User: Which surface of Bosea demethylmenaquinone methyltransferase does this antibody Fv cover?

Target: MMPKDPAAEIKPATTLELCAMFGPYARVLPPLFDYTAAKTFVGPASILKVSGGRERLNLALLKHCADHVVIIDGRHLAPFGIVGPTEVASAVTGKCRALLVFGSVFDVGKLAKEKILPVHALDNGPHVLRDEGGKVEAAYLDCAAGLITHDFYITGDADGIVAVRQEQMQAHFPVR

Starting Fv: VH: QVQLQESGPGLVKPSQTLSLTCSFSGFSPTKEYVALGWIRQPSGKGLEWLAYIDTENYPLYNPSLKSRLTISKDTSKNQVSLKITSVTAADTAVYFCARSGVVYIDYWGQGTLVTVSS VL: DIQMTQSTSSLSASVGDRVTITCRASQRINDYLAWYQQKPGKAVKLLIYYADDLESGVPSRFSGSGSGTDYTLTISSLQQEDFATYFCQQASRSPYTFGQGTKLEIK

Here is the predicted structure of the unmutated complex.
């Protein structure tokens, strides 16, 4: 449902503008490769740790991550791909705003055709995590930029991916 | 194993500053990601989240109270503290120390009653 | 702010009963929801996090369900030690708000 007051909406800002505006409070995430045709994204973070298989991840993307930039931590599952066409379809249907995969994606020829959902990842390869079972937990991301939690807004564009705490975003772009 | 113990003044007069301390043990906030903070419960009312301070010493406050709250952490003493300035009767409550491991409060203290009265 | 509503303030039940406690958020919280148990003279305990994940050491008779804005806590076969007040909390956006609580009493 759309807000009644257009001033209540957060004005889109580029990653360059966010870094200039917030200085040390703007956290630049580690570089990720861009795997789809979709370009920019902004939204609150949802941070998930995946283990065991892709089934629970698909359920979470479909039903539990709407309107969020979803950070998926699967670094411990290397070299197995955790996101492919099925996961992207689940996320599109579930209205996720982007997938940021700290881990591997697969079937990149098909991912490249996706025009709605930005997908970024550490790498890709032909090893695929089993599709049955698995576990998904709420998590935080401990990376070179510091700790990223669900209390952050995530913005991405051609220059990179920037995280700023939601309360700082709200203070600069108040909802009226 | 994990323990949180609140210490407070019991009685505070209106307009004064309420100071609370929580002593913690059984974990290291410098070696584990945790947020430490404060929840209160006025008599006969629900729970109200007040503030967290995280591993990076970033304080996060309830916006409705932000101008009156200060949270701080002293890891050398294993303490987290809260100050509330300019108290009124509305600040009478049981105050709980809390630890949030990832997102959710996984340990609570027993609570300490603070009464604001002339 | 996201308001959390537990429409039932008090609920009477007997040992062995199946009990359901509900919680509704004023906007979507994407399963950032926890359930807590409060007893007089004891520390509050986390039961369920992320809407349906059981905290370590919590009996399997407790379960959580729901999505979007509507969430439930279920106790499948009530035990004597389960008479307590139950609170939900959203952790999606600060301020992290709680429901008003549901007191579960002996019938």
């Amino acid at each position: 449902m759309m807000p009644k007051d257009p001033a209540a909406e957060i004005k889109p800002a580029t990653t360059l503008e966010l870094c200039a505006m917030f200085g040390p409070y703007a956290r630049v995430l580690p570089p990720l490769f861009d795997y789809t045709a979709a370009k920019t994204f902004v939204g609150p973070a949802s941070i998930l740790k995946v283990s065991g298989g892709r089934e629970r991840l698909n359920l979470a993307l479909l039903k539990h991550c709407a309107d969020h930039v979803v950070i998926i931590d699967g670094r411990h599952l290397a070299p197995f791909g955790i996101v492919g066409p099925t996961e992207v379809a689940s996320a599109v249907t579930g209205k996720c705003r982007a997938l940021l995969v700290f881990g591997s994606v697969f079937d990149v020829g098909k991912l490249a055709k996706e025009k709605i959902l930005p997908v970024h990842a550490l790498d890709n390869g032909p090893h695929v995590l089993r599709d049955e079972g698995g576990k998904v937990e709420a998590a935080y991301l401990d990376c070179a930029a510091g700790l990223i939690t669900h209390d952050f807004y995530i913005t991405g564009d051609a220059d990179g991916i920037v995280a700023v705490r939601q309360e700082q975003m709200q203070a600069h772009f108040p909802v009226r | 194993q994990v323990q949180l113990q609140e210490s407070g003044p019991g009685l505070v007069k209106p307009s004064q500053t309420l100071s609370l301390t929580c002593s913690f043990s059984g974990f290291s906030p410098t070696k584990e990601y945790v947020a430490l903070g404060w929840i209160r419960q006025p008599s006969g009312k629900g729970l109200e989240w007040l503030a967290y301070i995280d591993t990076e010493n970033y304080p996060l406050y309830n916006p409705s109270l932000k101008s009156r709250l200060t949270i701080s952490k002293d890891t050398s003493k294993n303490q987290v503290s809260l100050k509330i300035t300019s108290v009124t009767a509305a600040d009478t409550a049981v105050y709980f120390c809390a630890r949030s491991g990832v997102v959710y409060i996984d340990y609570w203290g027993q609570g300490t009653l603070v009464t604001v009265s002339s | 702010d996201i308001q959390m509503t537990q429409s039932t303030s008090s609920l009477s039940a007997s040992v062995g009963d199946r009990v359901t406690i509900t919680c509704r958020a004023s906007q979507r919280i994407n399963d950032y929801l926890a359930w807590y148990q409060q007893k007089p003279g004891k520390a509050v305990k986390l039961l369920i996090y992320y809407a349906d994940d059981l905290e370590s050491g919590v009996p399997s008779r407790f379960s959580g369900s729901g999505s979007g804005t509507d969430y439930t806590l279920t106790i499948s076969s009530l035990q004597q030690e389960d008479f307590a007040t139950y609170f939900c909390q959203q952790a999606s956006r600060s301020p992290y708000t709680f429901g008003q609580g549901t007191k579960l009493e002996i019938k």

Advisor: The heavy chain covers the loops around Y140 and L147 and reaches R27, R165 and helical E167. The light chain lies against H64 through H68, H150 and D151. Binder residues carry H: or L: for heavy or light chain, target residues have no prefix, and numbering is sequential along each chain. All structures and effects here are computed, not measured.

User: H:V102, in CDR-H3, rests against A139. Does H:V102D compromise recognition of the target?

Advisor: Yes, predicted recognition is severely compromised. The mutant cannot be placed reliably, so its contacts are unknown. Burying a carboxylate against a nonpolar alanine is probably costly.

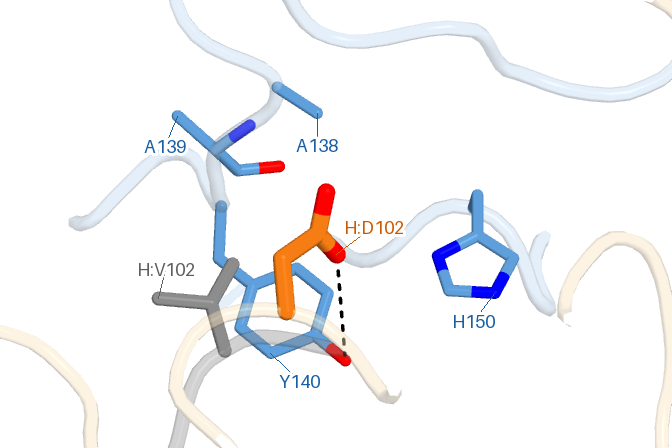
H:V102D near A139 and Y140, with the old side chain gray, the new one orange and target residues blue. Throughout, dashed lines are the polar contacts of just the one model drawn; the discussion ignores those that don't recur across predictions.

User: L:Y96, in CDR-L3, hydrogen-bonds to D151. Does L:Y96H leave binding unchanged?

Advisor: No, predicted binding goes down. No trustworthy pose emerges, but histidine may be too short to replace the tyrosine hydroxyl as a donor to D151.

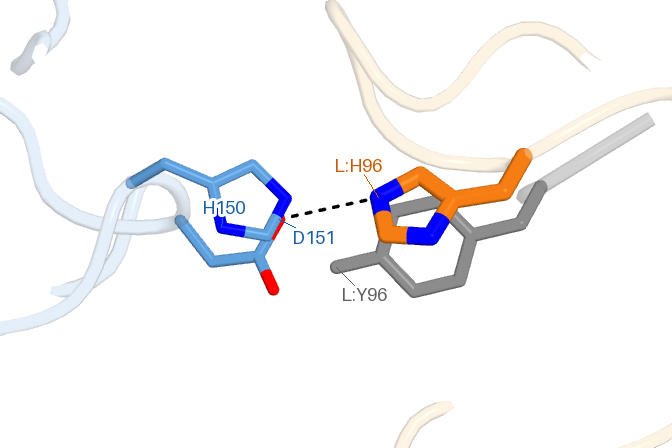
L:Y96H with H150 and D151.

User: L:S92, also in CDR-L3, grazes H150 and Q166. Is L:S92D a stronger binder than the parent sequence?

Advisor: No, it is predicted to be equivalent, so serine stays. Aspartate only brushes H68 and H150, which suggests a tolerant position at the interface edge.

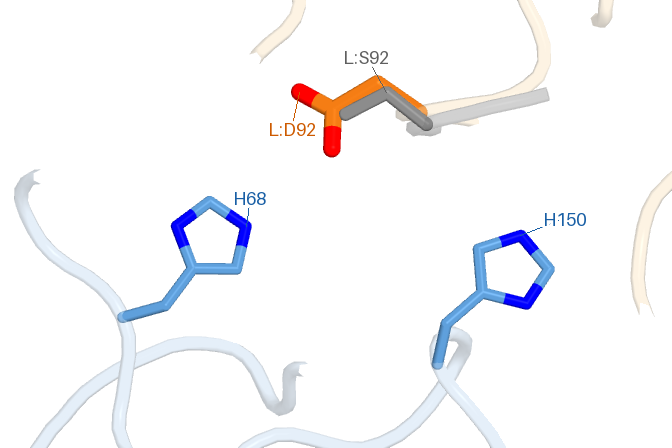
L:S92D with H68 and H150.

User: H:Y58, in CDR-H2, lies against R165 and E167 and hydrogen-bonds to the latter. Does H:Y58W compromise recognition?

Advisor: Yes, modelled recognition suffers. There is no dependable pose to inspect, though the larger indole may fit poorly where a single ring sits.

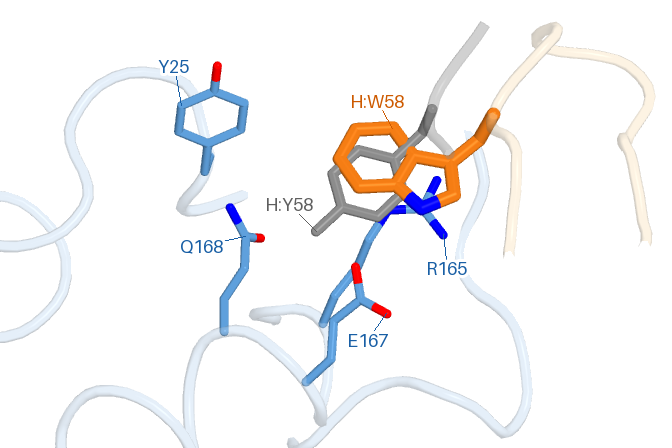
H:Y58W with R165, E167 and Q168.

User: L:A91, in CDR-L3, hydrogen-bonds through its backbone to H150. Does L:A91N leave binding unchanged?

Advisor: No, predicted binding goes up sharply, and this mutant becomes the parent sequence. Asparagine keeps the same backbone bond, while H:V103 loses its contact with H150. These contacts do not explain the gain.

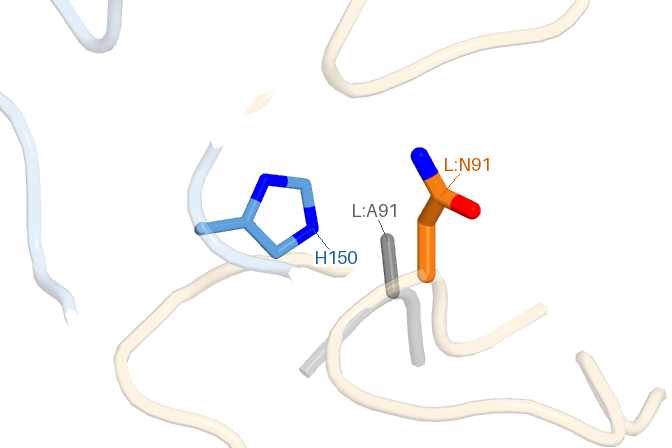
L:A91N with H150.

User: H:D54, in CDR-H2, forms a salt bridge with R165. Is H:D54E a stronger binder than the parent sequence?

Advisor: No, it is predicted to be far weaker. Glutamate still pairs with R165 but comes close to the negative D151. H:E56 also loses its bridge to R165, and H:L60 its contact with E167. The extra methylene probably introduces repulsion and unsettles the neighboring interactions.

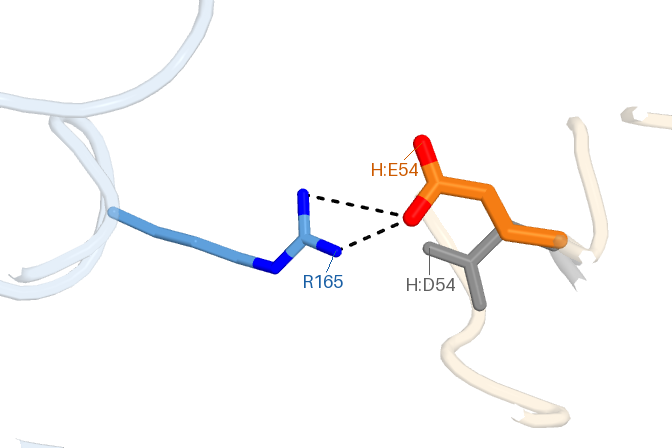
H:D54E with R165.

User: L:D31, in CDR-L1, sits against H64 and hydrogen-bonds to it. Does L:D31S compromise recognition?

Advisor: No, predicted recognition improves, and the mutation joins L:A91N in the parent sequence. Serine preserves both interactions, while L:R28 gains contact with A66, and L:N30 with H64 and C65. A smaller, neutral side chain may let the loop settle closer.

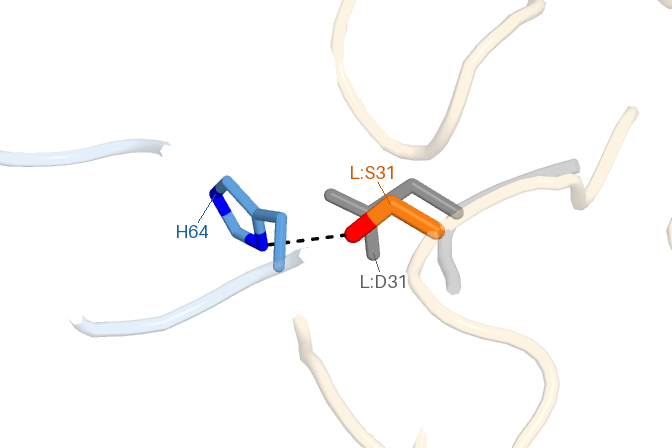
L:D31S with H64.

User: H:Y104, in CDR-H3, has no persistent contact with the target. Does H:Y104E leave binding unchanged?

Advisor: No, computed binding goes up, so this mutation is carried forward too. Glutamate makes no lasting contact either, but relative to the parent sequence, H:Y33 gains packing against L147 and H:V102 against T149. The benefit may be indirect, through loop shape.

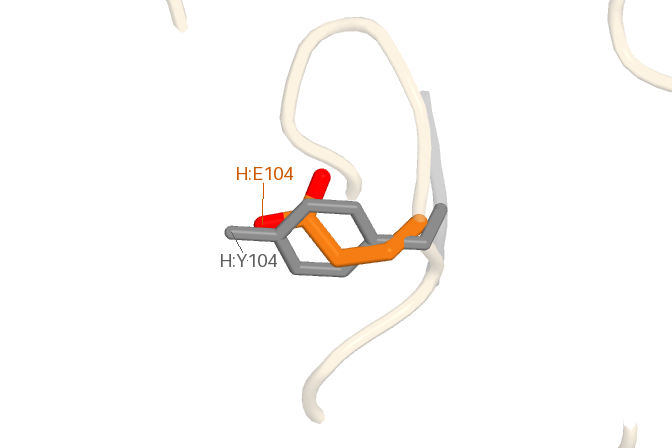
H:Y104E, with no target residue close enough to draw.

User: L:Y50, in CDR-L2, leans on A138. Is L:Y50F a stronger binder than the parent sequence?

Advisor: No, the two are equivalent in the predictions, and tyrosine stays. Phenylalanine touches both A138 and H64, suggesting that the ring suffices without its hydroxyl.

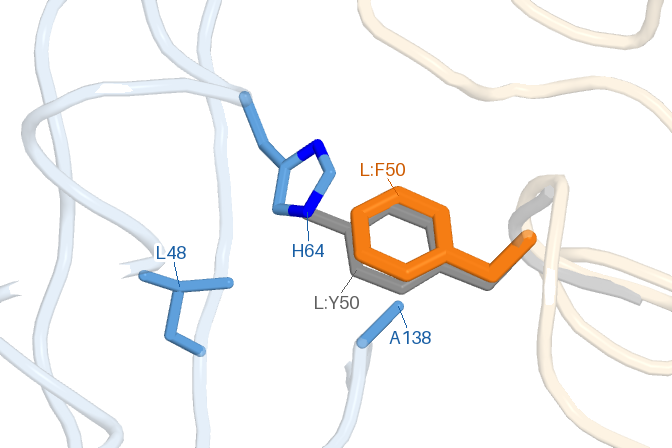
L:Y50F with L48, H64 and A138.

User: H:Y33, in CDR-H1, nestles against Y140, L147 and T149, and its backbone hydrogen-bonds to Y140. Does H:Y33R compromise recognition?

Advisor: Yes, predicted recognition is much poorer. Arginine forms a salt bridge with D142 but retains only L147 among the old partners. H:T55 and H:E56 lose their packing against L147, and H:V102 trades T149 for A138. The new charge pair apparently cannot replace the packing around the ring.

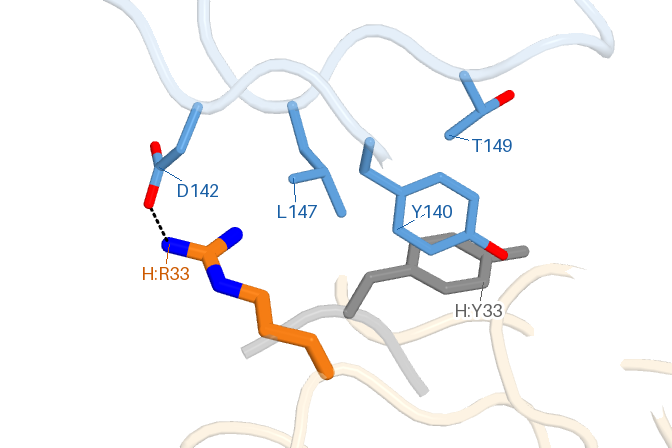
H:Y33R with Y140, D142, L147 and T149.

User: Does H:Y58A, which removes the ring and hydroxyl lying against R165 and E167, leave binding unchanged?

Advisor: No, predicted binding falls steeply. Alanine scarcely reaches R165, and H:V102 loses T149, although L:R28 gains a salt bridge with D67. A methyl group probably leaves too much of this surface uncovered.

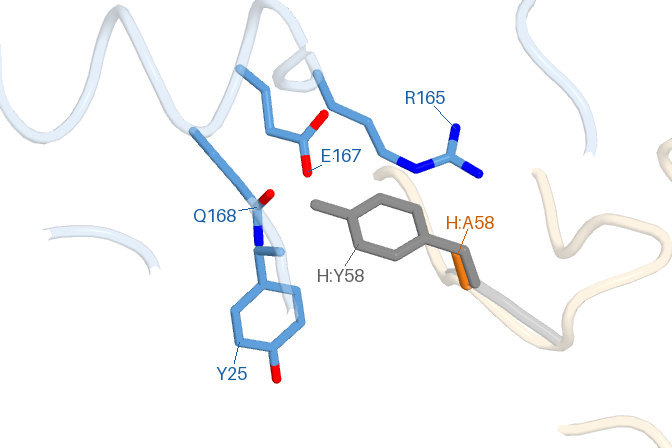
H:Y58A with R165, E167 and Q168.

User: L:S92 now skims H150, D151 and Q166. Is L:S92E a stronger binder than the parent sequence?

Advisor: No, expected binding is about the same, and serine remains. Glutamate reaches H68, touching it and forming a hydrogen bond. However, packing is lost between L:N30 and H68, H:Y58 and E167, and H:V103 and A138, so gains and losses may cancel.

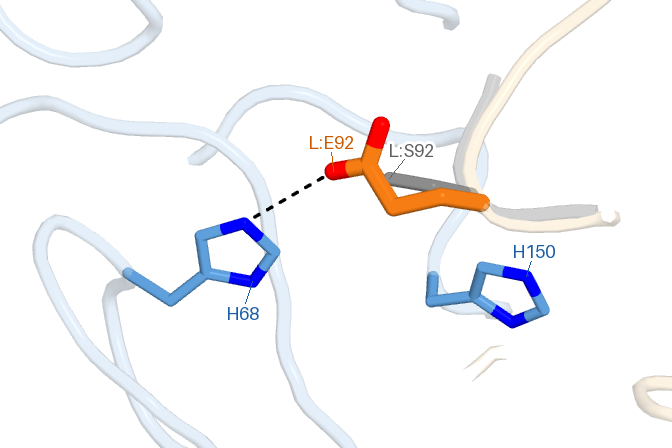
L:S92E with H68 and H150.

User: H:Y58I puts a branched aliphatic side chain where tyrosine meets R165 and E167. Does it compromise recognition?

Advisor: Yes, modelled recognition is badly compromised. Isoleucine contacts R165 but not E167, while H:E56 loses its bridge to R165 and H:V102 its contact with T149. Hydrophobicity alone seems insufficient here.

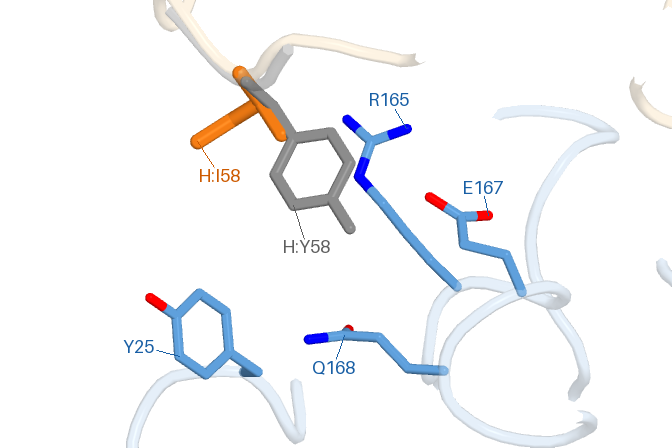
H:Y58I with R165, E167 and Q168.

User: H:E32, in CDR-H1, makes only glancing contact with Y140. Does H:E32D leave binding unchanged?

Advisor: No, predicted binding drops a long way. Aspartate has the same charge and the same faint contact with Y140, so the contacts leave this loss unexplained.

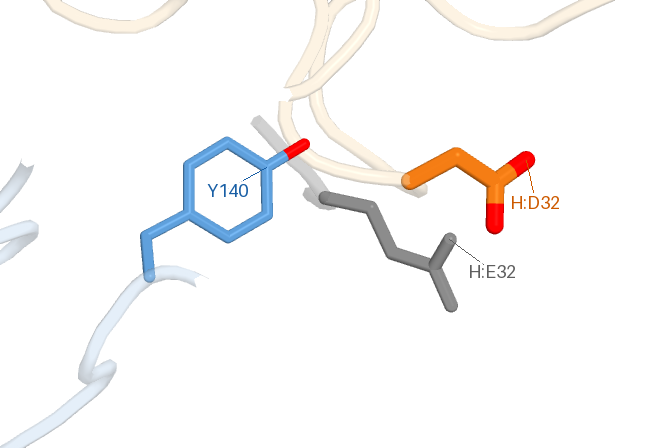
H:E32D with Y140.

User: H:Y58F keeps the ring that meets R165 and E167 but removes the hydroxyl bonded to E167. Is this mutant a stronger binder than the parent sequence?

Advisor: No, it is computed to be equivalent, and tyrosine is retained. Phenylalanine lies against R165 and Q168 without the hydrogen bond. Given the losses with tryptophan, alanine and isoleucine, a single flat ring seems to matter more than the hydroxyl.

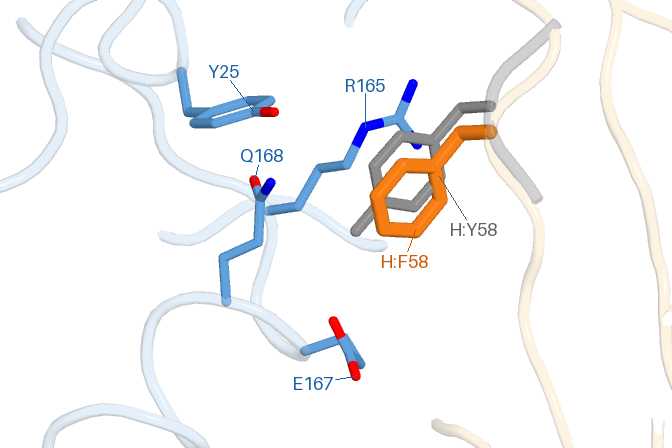
H:Y58F with R165, E167 and Q168.

User: H:Y33V shrinks the side chain that spans Y140, L147 and T149. Does it compromise recognition?

Advisor: Yes, predicted recognition is far worse. Valine holds no stable contact with the target. H:T55 and H:E56 again lose their packing against L147, and H:V102 loses T149. Arginine causes those same losses, suggesting that tyrosine organizes this patch across the heavy-chain loops.

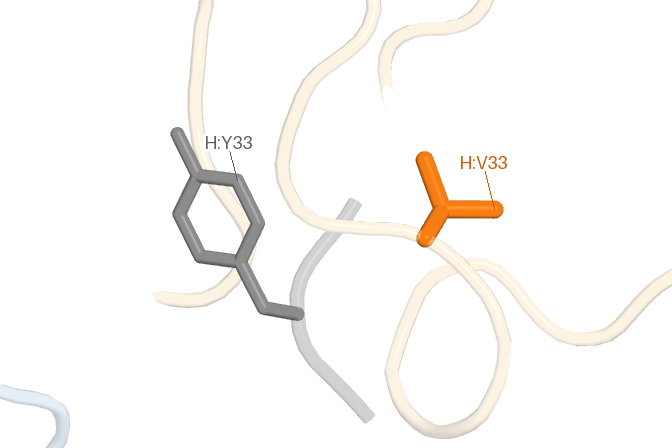
H:Y33V, with the old binder laid onto the new pose and no target residue close enough to draw.

User: Which design comes out best overall?

Advisor: L:A91N+L:D31S+H:Y104E is predicted to bind far better than the start, and its interface is modelled with confidence.

Final Fv: VH: QVQLQESGPGLVKPSQTLSLTCSFSGFSPTKEYVALGWIRQPSGKGLEWLAYIDTENYPLYNPSLKSRLTISKDTSKNQVSLKITSVTAADTAVYFCARSGVVEIDYWGQGTLVTVSS VL: DIQMTQSTSSLSASVGDRVTITCRASQRINSYLAWYQQKPGKAVKLLIYYADDLESGVPSRFSGSGSGTDYTLTISSLQQEDFATYFCQQNSRSPYTFGQGTKLEIK

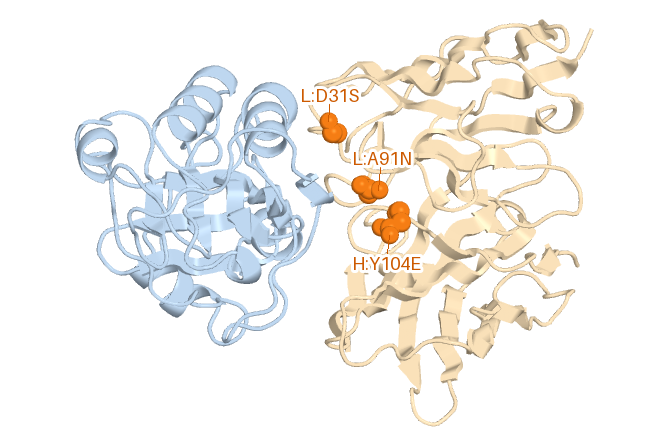
The whole final complex, with the target pale blue, the binder pale orange and the side chains of L:A91N+L:D31S+H:Y104E as orange spheres.

User: What does this target want from a binder?

Advisor: The predictions favor tyrosine at H:33 against Y140, L147 and T149, and a single aromatic ring, tyrosine or phenylalanine, at H:58 against R165. Acidic H:D54 and H:E56 pair with that arginine, and H:54 prefers the shorter aspartate. Nonpolar H:V102 suits the A139 patch, and L:Y96 supplies a hydrogen bond to D151.

The predicted gains come from asparagine at L:91 by H150, small polar serine at L:31 by H64, and glutamate at H:104, which seems to act indirectly. L:92 tolerates either acid and L:50 tolerates phenylalanine, without benefit.

The predictions disfavor aspartate at H:102, glutamate at H:54, histidine at L:96, arginine or valine at H:33, and a bulkier or nonaromatic side chain at H:58. They also favor keeping glutamate at H:32, despite how little it touches the target.